Engineer: The target is a porin from Ideonella: MKKNPALHAVALAACAFTSAHAVEVGNGVTVDVSGYGTVAATATNNDQLEFRSKASRSKGVGQSIDLGNDSRFGIQAVVKFNADLSVTGQLVGQRRMTGAEDADFGRDKDFDPQVEWLYAQYNALPSLNLRLGRVVLPAFLLSDSLNVGYAAPWLRAPLHLYSSQLMSNLDGVQANWRDSFGGVNLSAQATYGKAEAYGVLPHLGSFHIDSKDTYAFSATAEYRDWTARVGTVRLNTPFTGIPGIEPTIHDKYVSAGLQYDNGSALVLAEWARRTQNAMPFVGKVIEGKYAYVAAGWRFGNVLPMVIWSKADNEMMGGTDKTHPSSVGVSLRYDVAPNIALKAQVDQYKANDPEAFVTPDATSQHKVSVFSLGADFVF

The starting design is a 68-residue minibinder: ATEEELDAIEAFLLAAVEEFGADGDDPGWIDRASDALRAIFRIFRELGPRLKEDDRRGYRERARPFYE

Modelled complex:
Amino acid sequence: MKKNPALHAVALAACAFTSAHAVEVGNGVTVDVSGYGTVAATATNNDQLEFRSKASRSKGVGQSIDLGNDSRFGIQAVVKFNADLSVTGQLVGQRRMTGAEDADFGRDKDFDPQVEWLYAQYNALPSLNLRLGRVVLPAFLLSDSLNVGYAAPWLRAPLHLYSSQLMSNLDGVQANWRDSFGGVNLSAQATYGKAEAYGVLPHLGSFHIDSKDTYAFSATAEYRDWTARVGTVRLNTPFTGIPGIEPTIHDKYVSAGLQYDNGSALVLAEWARRTQNAMPFVGKVIEGKYAYVAAGWRFGNVLPMVIWSKADNEMMGGTDKTHPSSVGVSLRYDVAPNIALKAQVDQYKANDPEAFVTPDATSQHKVSVFSLGADFVF
Amino acid sequence: ATEEELDAIEAFLLAAVEEFGADGDDPGWIDRASDALRAIFRIFRELGPRLKEDDRRGYRERARPFYE
Repeated sequence: MKKNPALHAVALAACAFTSAHAVEVGNGVTVDVSGYGTVAATATNNDQLEFRSKASRSKGVGQSIDLGNDSRFGIQAVVKFNADLSVTGQLVGQRRMTGAEDADFGRDKDFDPQVEWLYAQYNALPSLNLRLGRVVLPAFLLSDSLNVGYAAPWLRAPLHLYSSQLMSNLDGVQANWRDSFGGVNLSAQATYGKAEAYGVLPHLGSFHIDSKDTYAFSATAEYRDWTARVGTVRLNTPFTGIPGIEPTIHDKYVSAGLQYDNGSALVLAEWARRTQNAMPFVGKVIEGKYAYVAAGWRFGNVLPMVIWSKADNEMMGGTDKTHPSSVGVSLRYDVAPNIALKAQVDQYKANDPEAFVTPDATSQHKVSVFSLGADFVF
Repeated sequence: ATEEELDAIEAFLLAAVEEFGADGDDPGWIDRASDALRAIFRIFRELGPRLKEDDRRGYRERARPFYE
């Protein structure tokens, strides 16, 4: 009886739905298929503004219930060839622009599966691994888990800091170092490659960021109940719109983050600064400062949190200044080992073109957002 | 979570909905959001007696393969 390729595909899919166990496929090679998802409904109290989480989303949320703003799904496969060599692939479906024509298309095109990760990993030392391919772009404390809602204490990450940087992955190389010294776990990442994203702004229309030389470095320390991180990202995007003059847009982020988690109290705080320059014409095009503080307490399997977030944005050398802020309350309820139910209510103040798609906001105003959802892994 | 803790958390979230919605242009939003919160907390109270206590930090560990 000859082997049936469709039967192998069905067997692999069944493993993904029944368990997240590694499956031997011959010669010591293992395949581990797993996934995650968020199913969420969101509605605001304002139809004149359309709320969104990032400029890479062409649609926002008004007073009608929206199932696409906060929902996402991912599926991942890890093929381990031996102790030192593996390949990881991840597909993600979410509301995210993948081309300039996505700006006004229906929501159906926003969820086309995209390759989020595809990399080979080589474990050069017990403390050091090297990755080649499409890897995470590690910008902030939680950036590498941002798509995995189940890993988060909240339904939606603090907006202003996490919305300031659109790229989640990068094609290139990454080195990961990790070691422990007297109860202190230290880690560092160095990343280099190409990164891209599409977005839309009310006054600019659709845009494409295509950073040819992207650098990222971060270091993290864990000690007892504390986690601290520092990091930087640099993006360099050639601009080709003016004949005979080809400036480069330079984007630089620096960040610091802190988490305390003793099993009952959970506190997170993070700060970031962004500077964008467009050489040779203009000095600073954007200067942004972002911060959030979140605090919560676990009552068994129920985790309420309060989240304060703000930004100070200065554009066009200081001619455009905004000071958006938000306060939110979130709830996580762990109903099974791999499923959490969540609710969140936020109030956002001040017009922020990255968080809203409405072109005619003329003054500071407020939008309140209510969300319910479920986060899961499998 | 105890019944008293759930009552306090529910009251806190309902107060947040009212406070955040007070300045909005949609007079029905507070009522709709509050009704949704009351419904989900009724579900929480029904589920609570049937759940085993679990390691709450463990959700990050269960998700680790997707971000490391």

Where does it sit?

Analyst: Its first two helices lie against target strands bearing Val329, Leu331, Tyr333 and Phe370. A loop then passes target Arg298, and the third helix reaches target Tyr150 and Ala151. All structures and outcomes here are a model's predictions, not laboratory measurements.

Engineer: Each trial builds on the best design so far, the parent. Is combining G48D, R50L and D55Y predicted to improve on the start?

Analyst: Yes, greatly, and this becomes the parent. Binder Gly48 only grazes target Tyr333, whereas Asp48 packs against it and hydrogen-bonds to it. Unlike Asp55, binder Tyr55 holds steady contacts, lying along target Asp334 to Pro337 with a backbone hydrogen bond to Asn301. Neither residue at binder position 50 engages consistently. This trial alone cannot divide the credit.

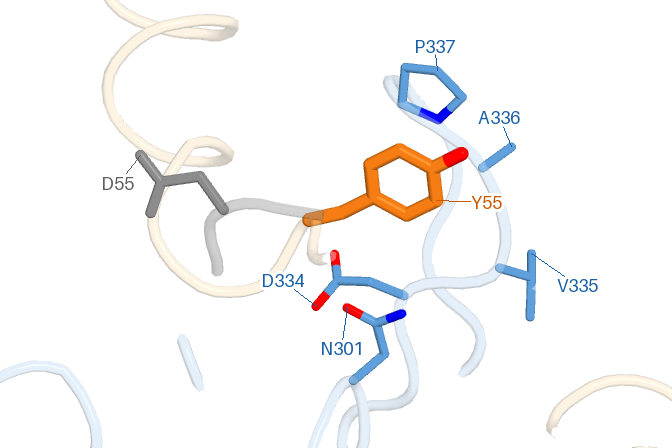
D55Y, with the old side chain gray, the new one orange, and target Asn301 and Asp334 to Pro337 blue. In every panel, a dashed line is a polar contact in that particular model; only those that persist from model to model count as bonds in the text.

Engineer: I'm deciding whether to order L50R. Should it bind better or worse than the parent?

Analyst: Neither; predicted binding is about the same, so Leu50 stays. Both side chains lack a lasting target contact, suggesting that the earlier gain comes from G48D, D55Y or both.

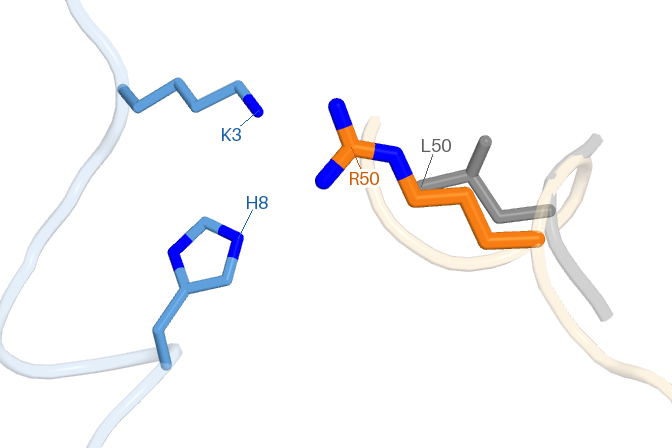
L50R, shown with target Lys3 and His8.

Engineer: What is the expected affinity change for I40L?

Analyst: A predicted increase, and the mutation is kept. In the binder's second helix, Ile40 touches target Leu372, while Leu40 also reaches Leu341. Moving the branch farther from the backbone probably fits this hydrophobic patch better without adding bulk.

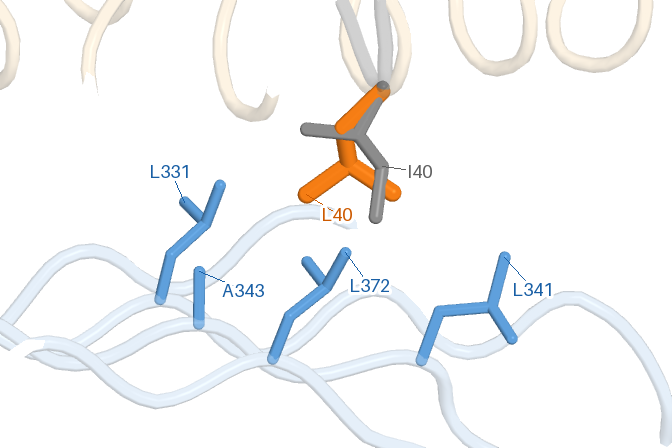
I40L among target Leu331, Leu341, Ala343 and Leu372.

Engineer: Is Y67F worth pursuing for binding?

Analyst: Not for binding, which is predicted to be unchanged, so the parent stands. Near the binder's end, Tyr67 rests against target Asp144 and Ser145. Phenylalanine keeps both and adds Ala151, so the hydroxyl appears dispensable.

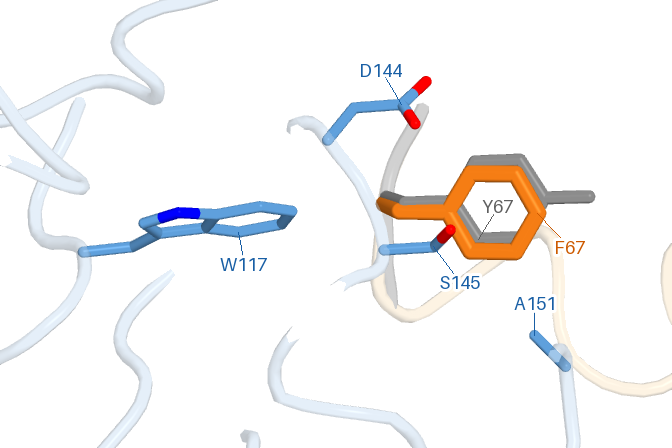
Y67F with target Trp117, Asp144, Ser145 and Ala151.

Engineer: Is A16L predicted to be an improvement on the parent?

Analyst: No, a large step backward. Ala16, in the binder's first helix, sits against target Val329. Leucine cannot be placed reliably, so there are no new contacts to explain the drop. It may be too bulky for the space.

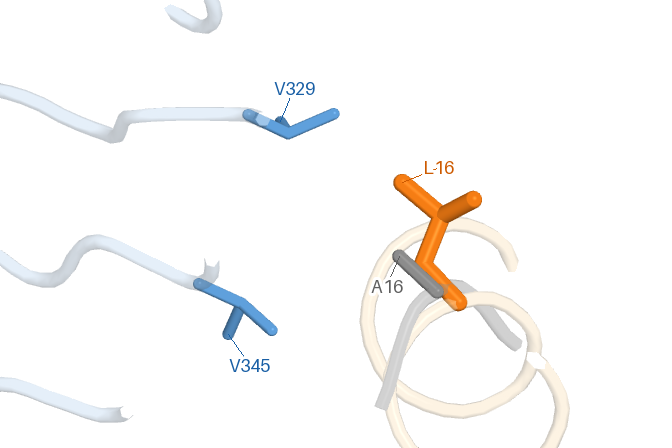
A16L with target Val329 and Val345.

Engineer: If I order W29N, should I expect better or worse binding?

Analyst: Worse; predicted binding drops. Trp29, in the binder's second helix, spans target Thr44, Asn45, Val345 and Ser368 to Phe370, and hydrogen-bonds to the Ala43 backbone. Asparagine bonds to the backbones of target Thr44 and Gln63, but packs only against Phe370. Those bonds apparently cannot replace the broad indole ring.

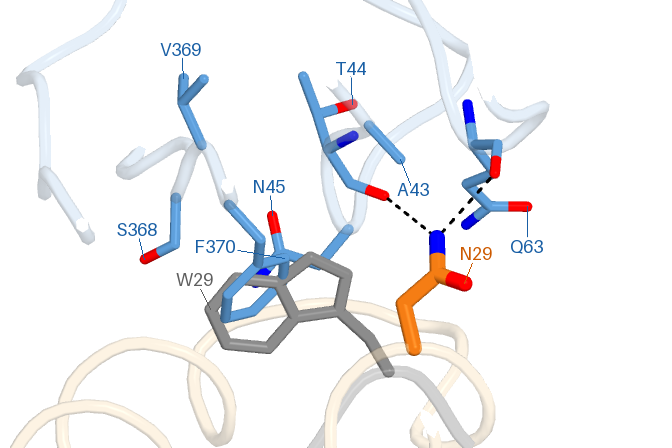
W29N with target Ala43 to Asn45, Gln63 and Ser368 to Phe370.

Engineer: How is affinity expected to change with A1V?

Analyst: No predicted change to speak of, so Ala1 stays. This first binder residue already touches target Phe299. Valine adds target Val302, but extra contact at a potentially mobile chain end may count for little.

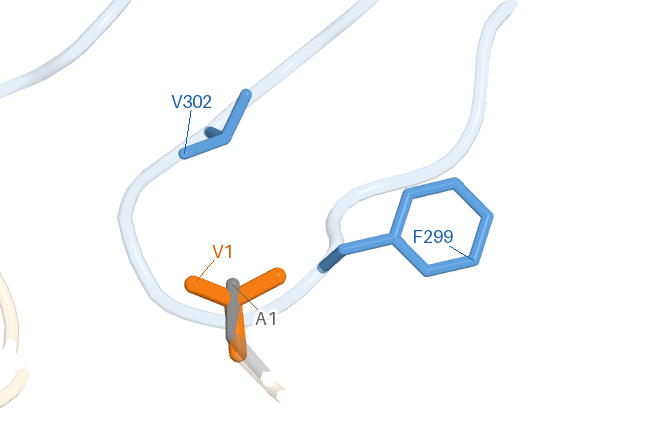
A1V beside target Phe299 and Val302.

Engineer: Does F12W merit pursuing?

Analyst: Not for binding; the prediction is level with the parent, which stays. In the binder's first helix, Phe12 covers target Val306 and Val329. Tryptophan also reaches Pro304, but the smaller ring seems sufficient.

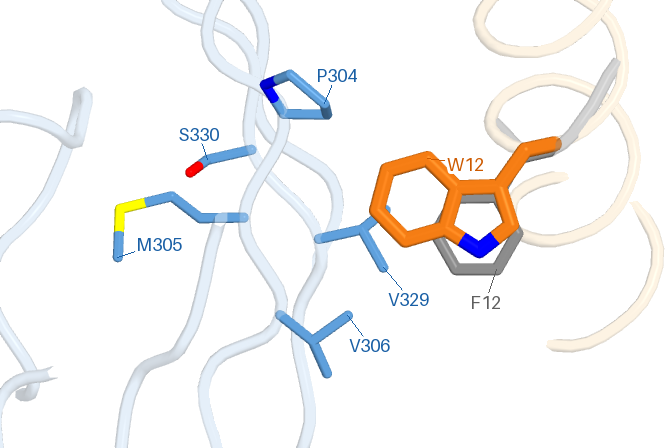
F12W with target Pro304 to Val306, Val329 and Ser330.

Engineer: Would D48M be a predicted improvement?

Analyst: No, a step backward. Asp48, in the binder's second helix, hydrogen-bonds to target Tyr333 through both backbone and side chain, while methionine scarcely reaches it. Binder Leu51 and Arg56 also lose contacts with target Asn301. Since glycine hardly engages that tyrosine either, a short hydrogen-bond acceptor seems to suit the position.

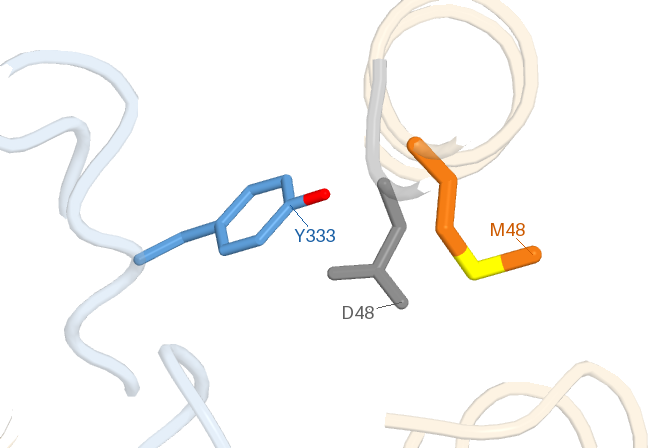
D48M beside target Tyr333.

Engineer: Before I order A63I, is it expected to bind better or worse?

Analyst: Worse; modelled binding falls. In the binder's third helix, Ala63 meets target Ala151, and isoleucine adds Tyr150. However, binder Leu51 loses its packing against target Asn301, and binder Arg56 loses its backbone hydrogen bond to target Arg298, with their positive charges now close. The added bulk may displace the preceding loop.

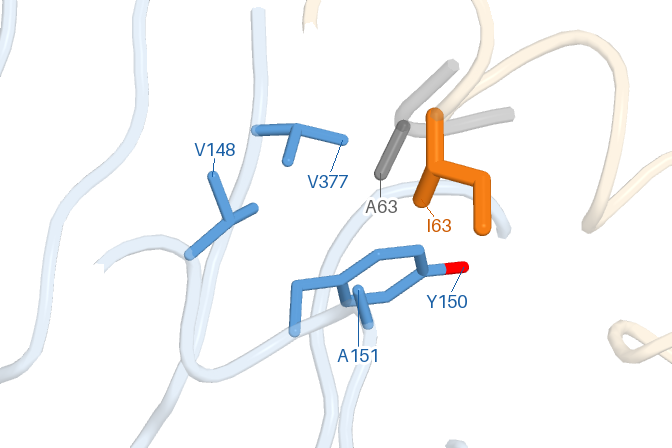
A63I with target Val148, Tyr150, Ala151 and Val377.

Engineer: What affinity change should I expect from R56S?

Analyst: A computed increase, making this the new parent. In the binder's loop, Arg56 lies against target Arg298 and Gly300. Serine keeps the backbone hydrogen bonds to target Arg298 and Asn301, adds a side-chain bond to Arg298 and packs against Asn301. A small, neutral hydroxyl is plausibly a better neighbour for that arginine than another positive charge.

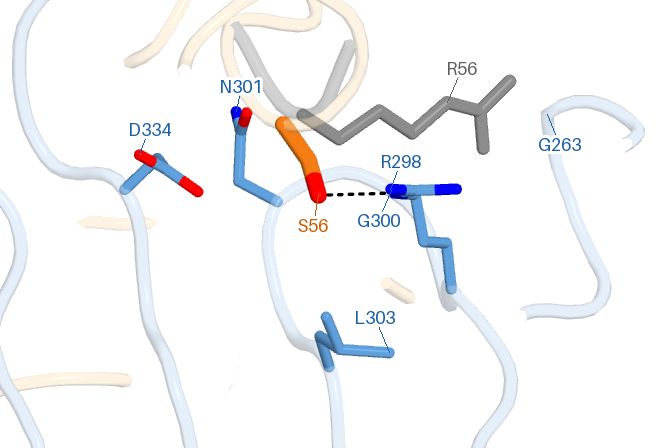
R56S with nearby target residues, including Arg298, Gly300 and Asn301.

Engineer: Is A33L worth taking further?

Analyst: No, it is predicted to bind far worse. Both side chains touch target Phe370 from the binder's second helix. With leucine, binder Val17 loses target Val345, and binder Phe20 loses its backbone bond to target Gln347, although the loop between the helices gains hydrogen bonds. Leucine may act as a wedge where alanine allows close approach.

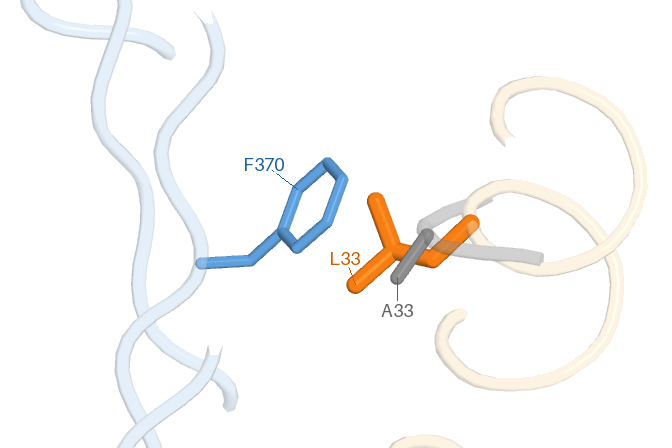
A33L beside target Phe370.

Engineer: Do the predictions make F20S an improvement on the parent?

Analyst: No, a step backward. In the binder's first helix, Phe20 covers target Val327, Gly328 and Val345 to Gln347. Serine retains the backbone hydrogen bonds to target Gln347 and Ser368 and adds a side-chain bond to Ser368. The ring's packing disappears, which probably outweighs that addition.

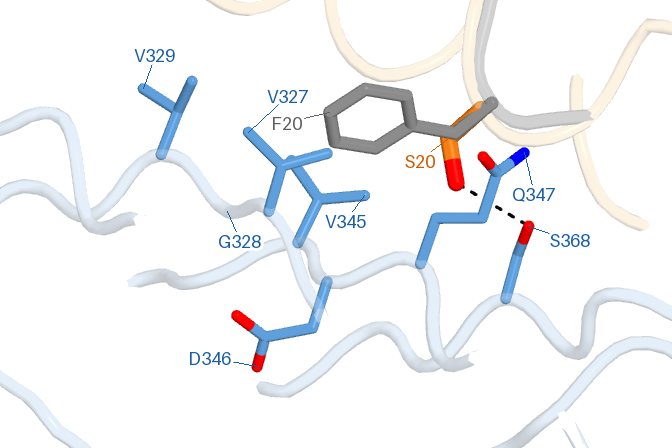
F20S with target Val327 to Val329, Val345 to Gln347 and Ser368.

Engineer: Which design ranks best overall?

Analyst: The one carrying I40L, G48D, R50L, D55Y and R56S. It ranks far above the start, and its interface is predicted with confidence: ATEEELDAIEAFLLAAVEEFGADGDDPGWIDRASDALRALFRIFRELDPLLKEDYSRGYRERARPFYE

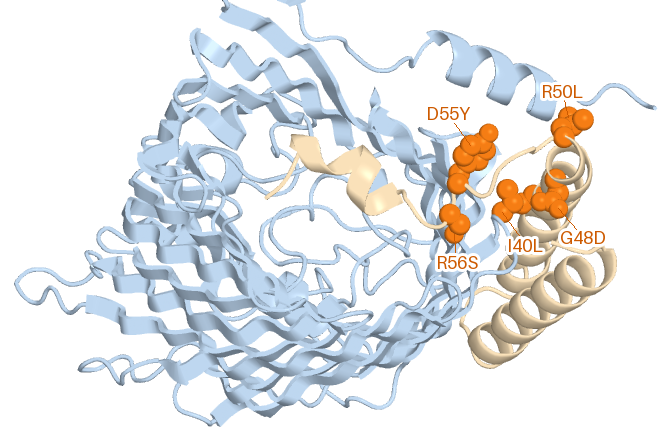
The final complex, with the target pale blue, the binder pale orange and side chains that differ from the start as orange spheres.

Engineer: What does this target want from a binder?

Analyst: The predictions favor broad aromatic side chains at binder positions 20 and 29, leucine at 40 against the target's hydrophobic strands, and small alanines at 16, 33 and 63. They also favor short polar partners: binder Asp48 for target Tyr333, and binder Ser56 for target Arg298. Binder Tyr55 adds packing, though its contribution is never isolated.

Enlarging binder residues 1 or 12 brings no predicted benefit, and the swaps at 50 and 67 are neutral. The predictions argue against crowding those alanine sites, trading the rings at 20 and 29 for small polar groups, or putting arginine at 56 beside the target's own arginine.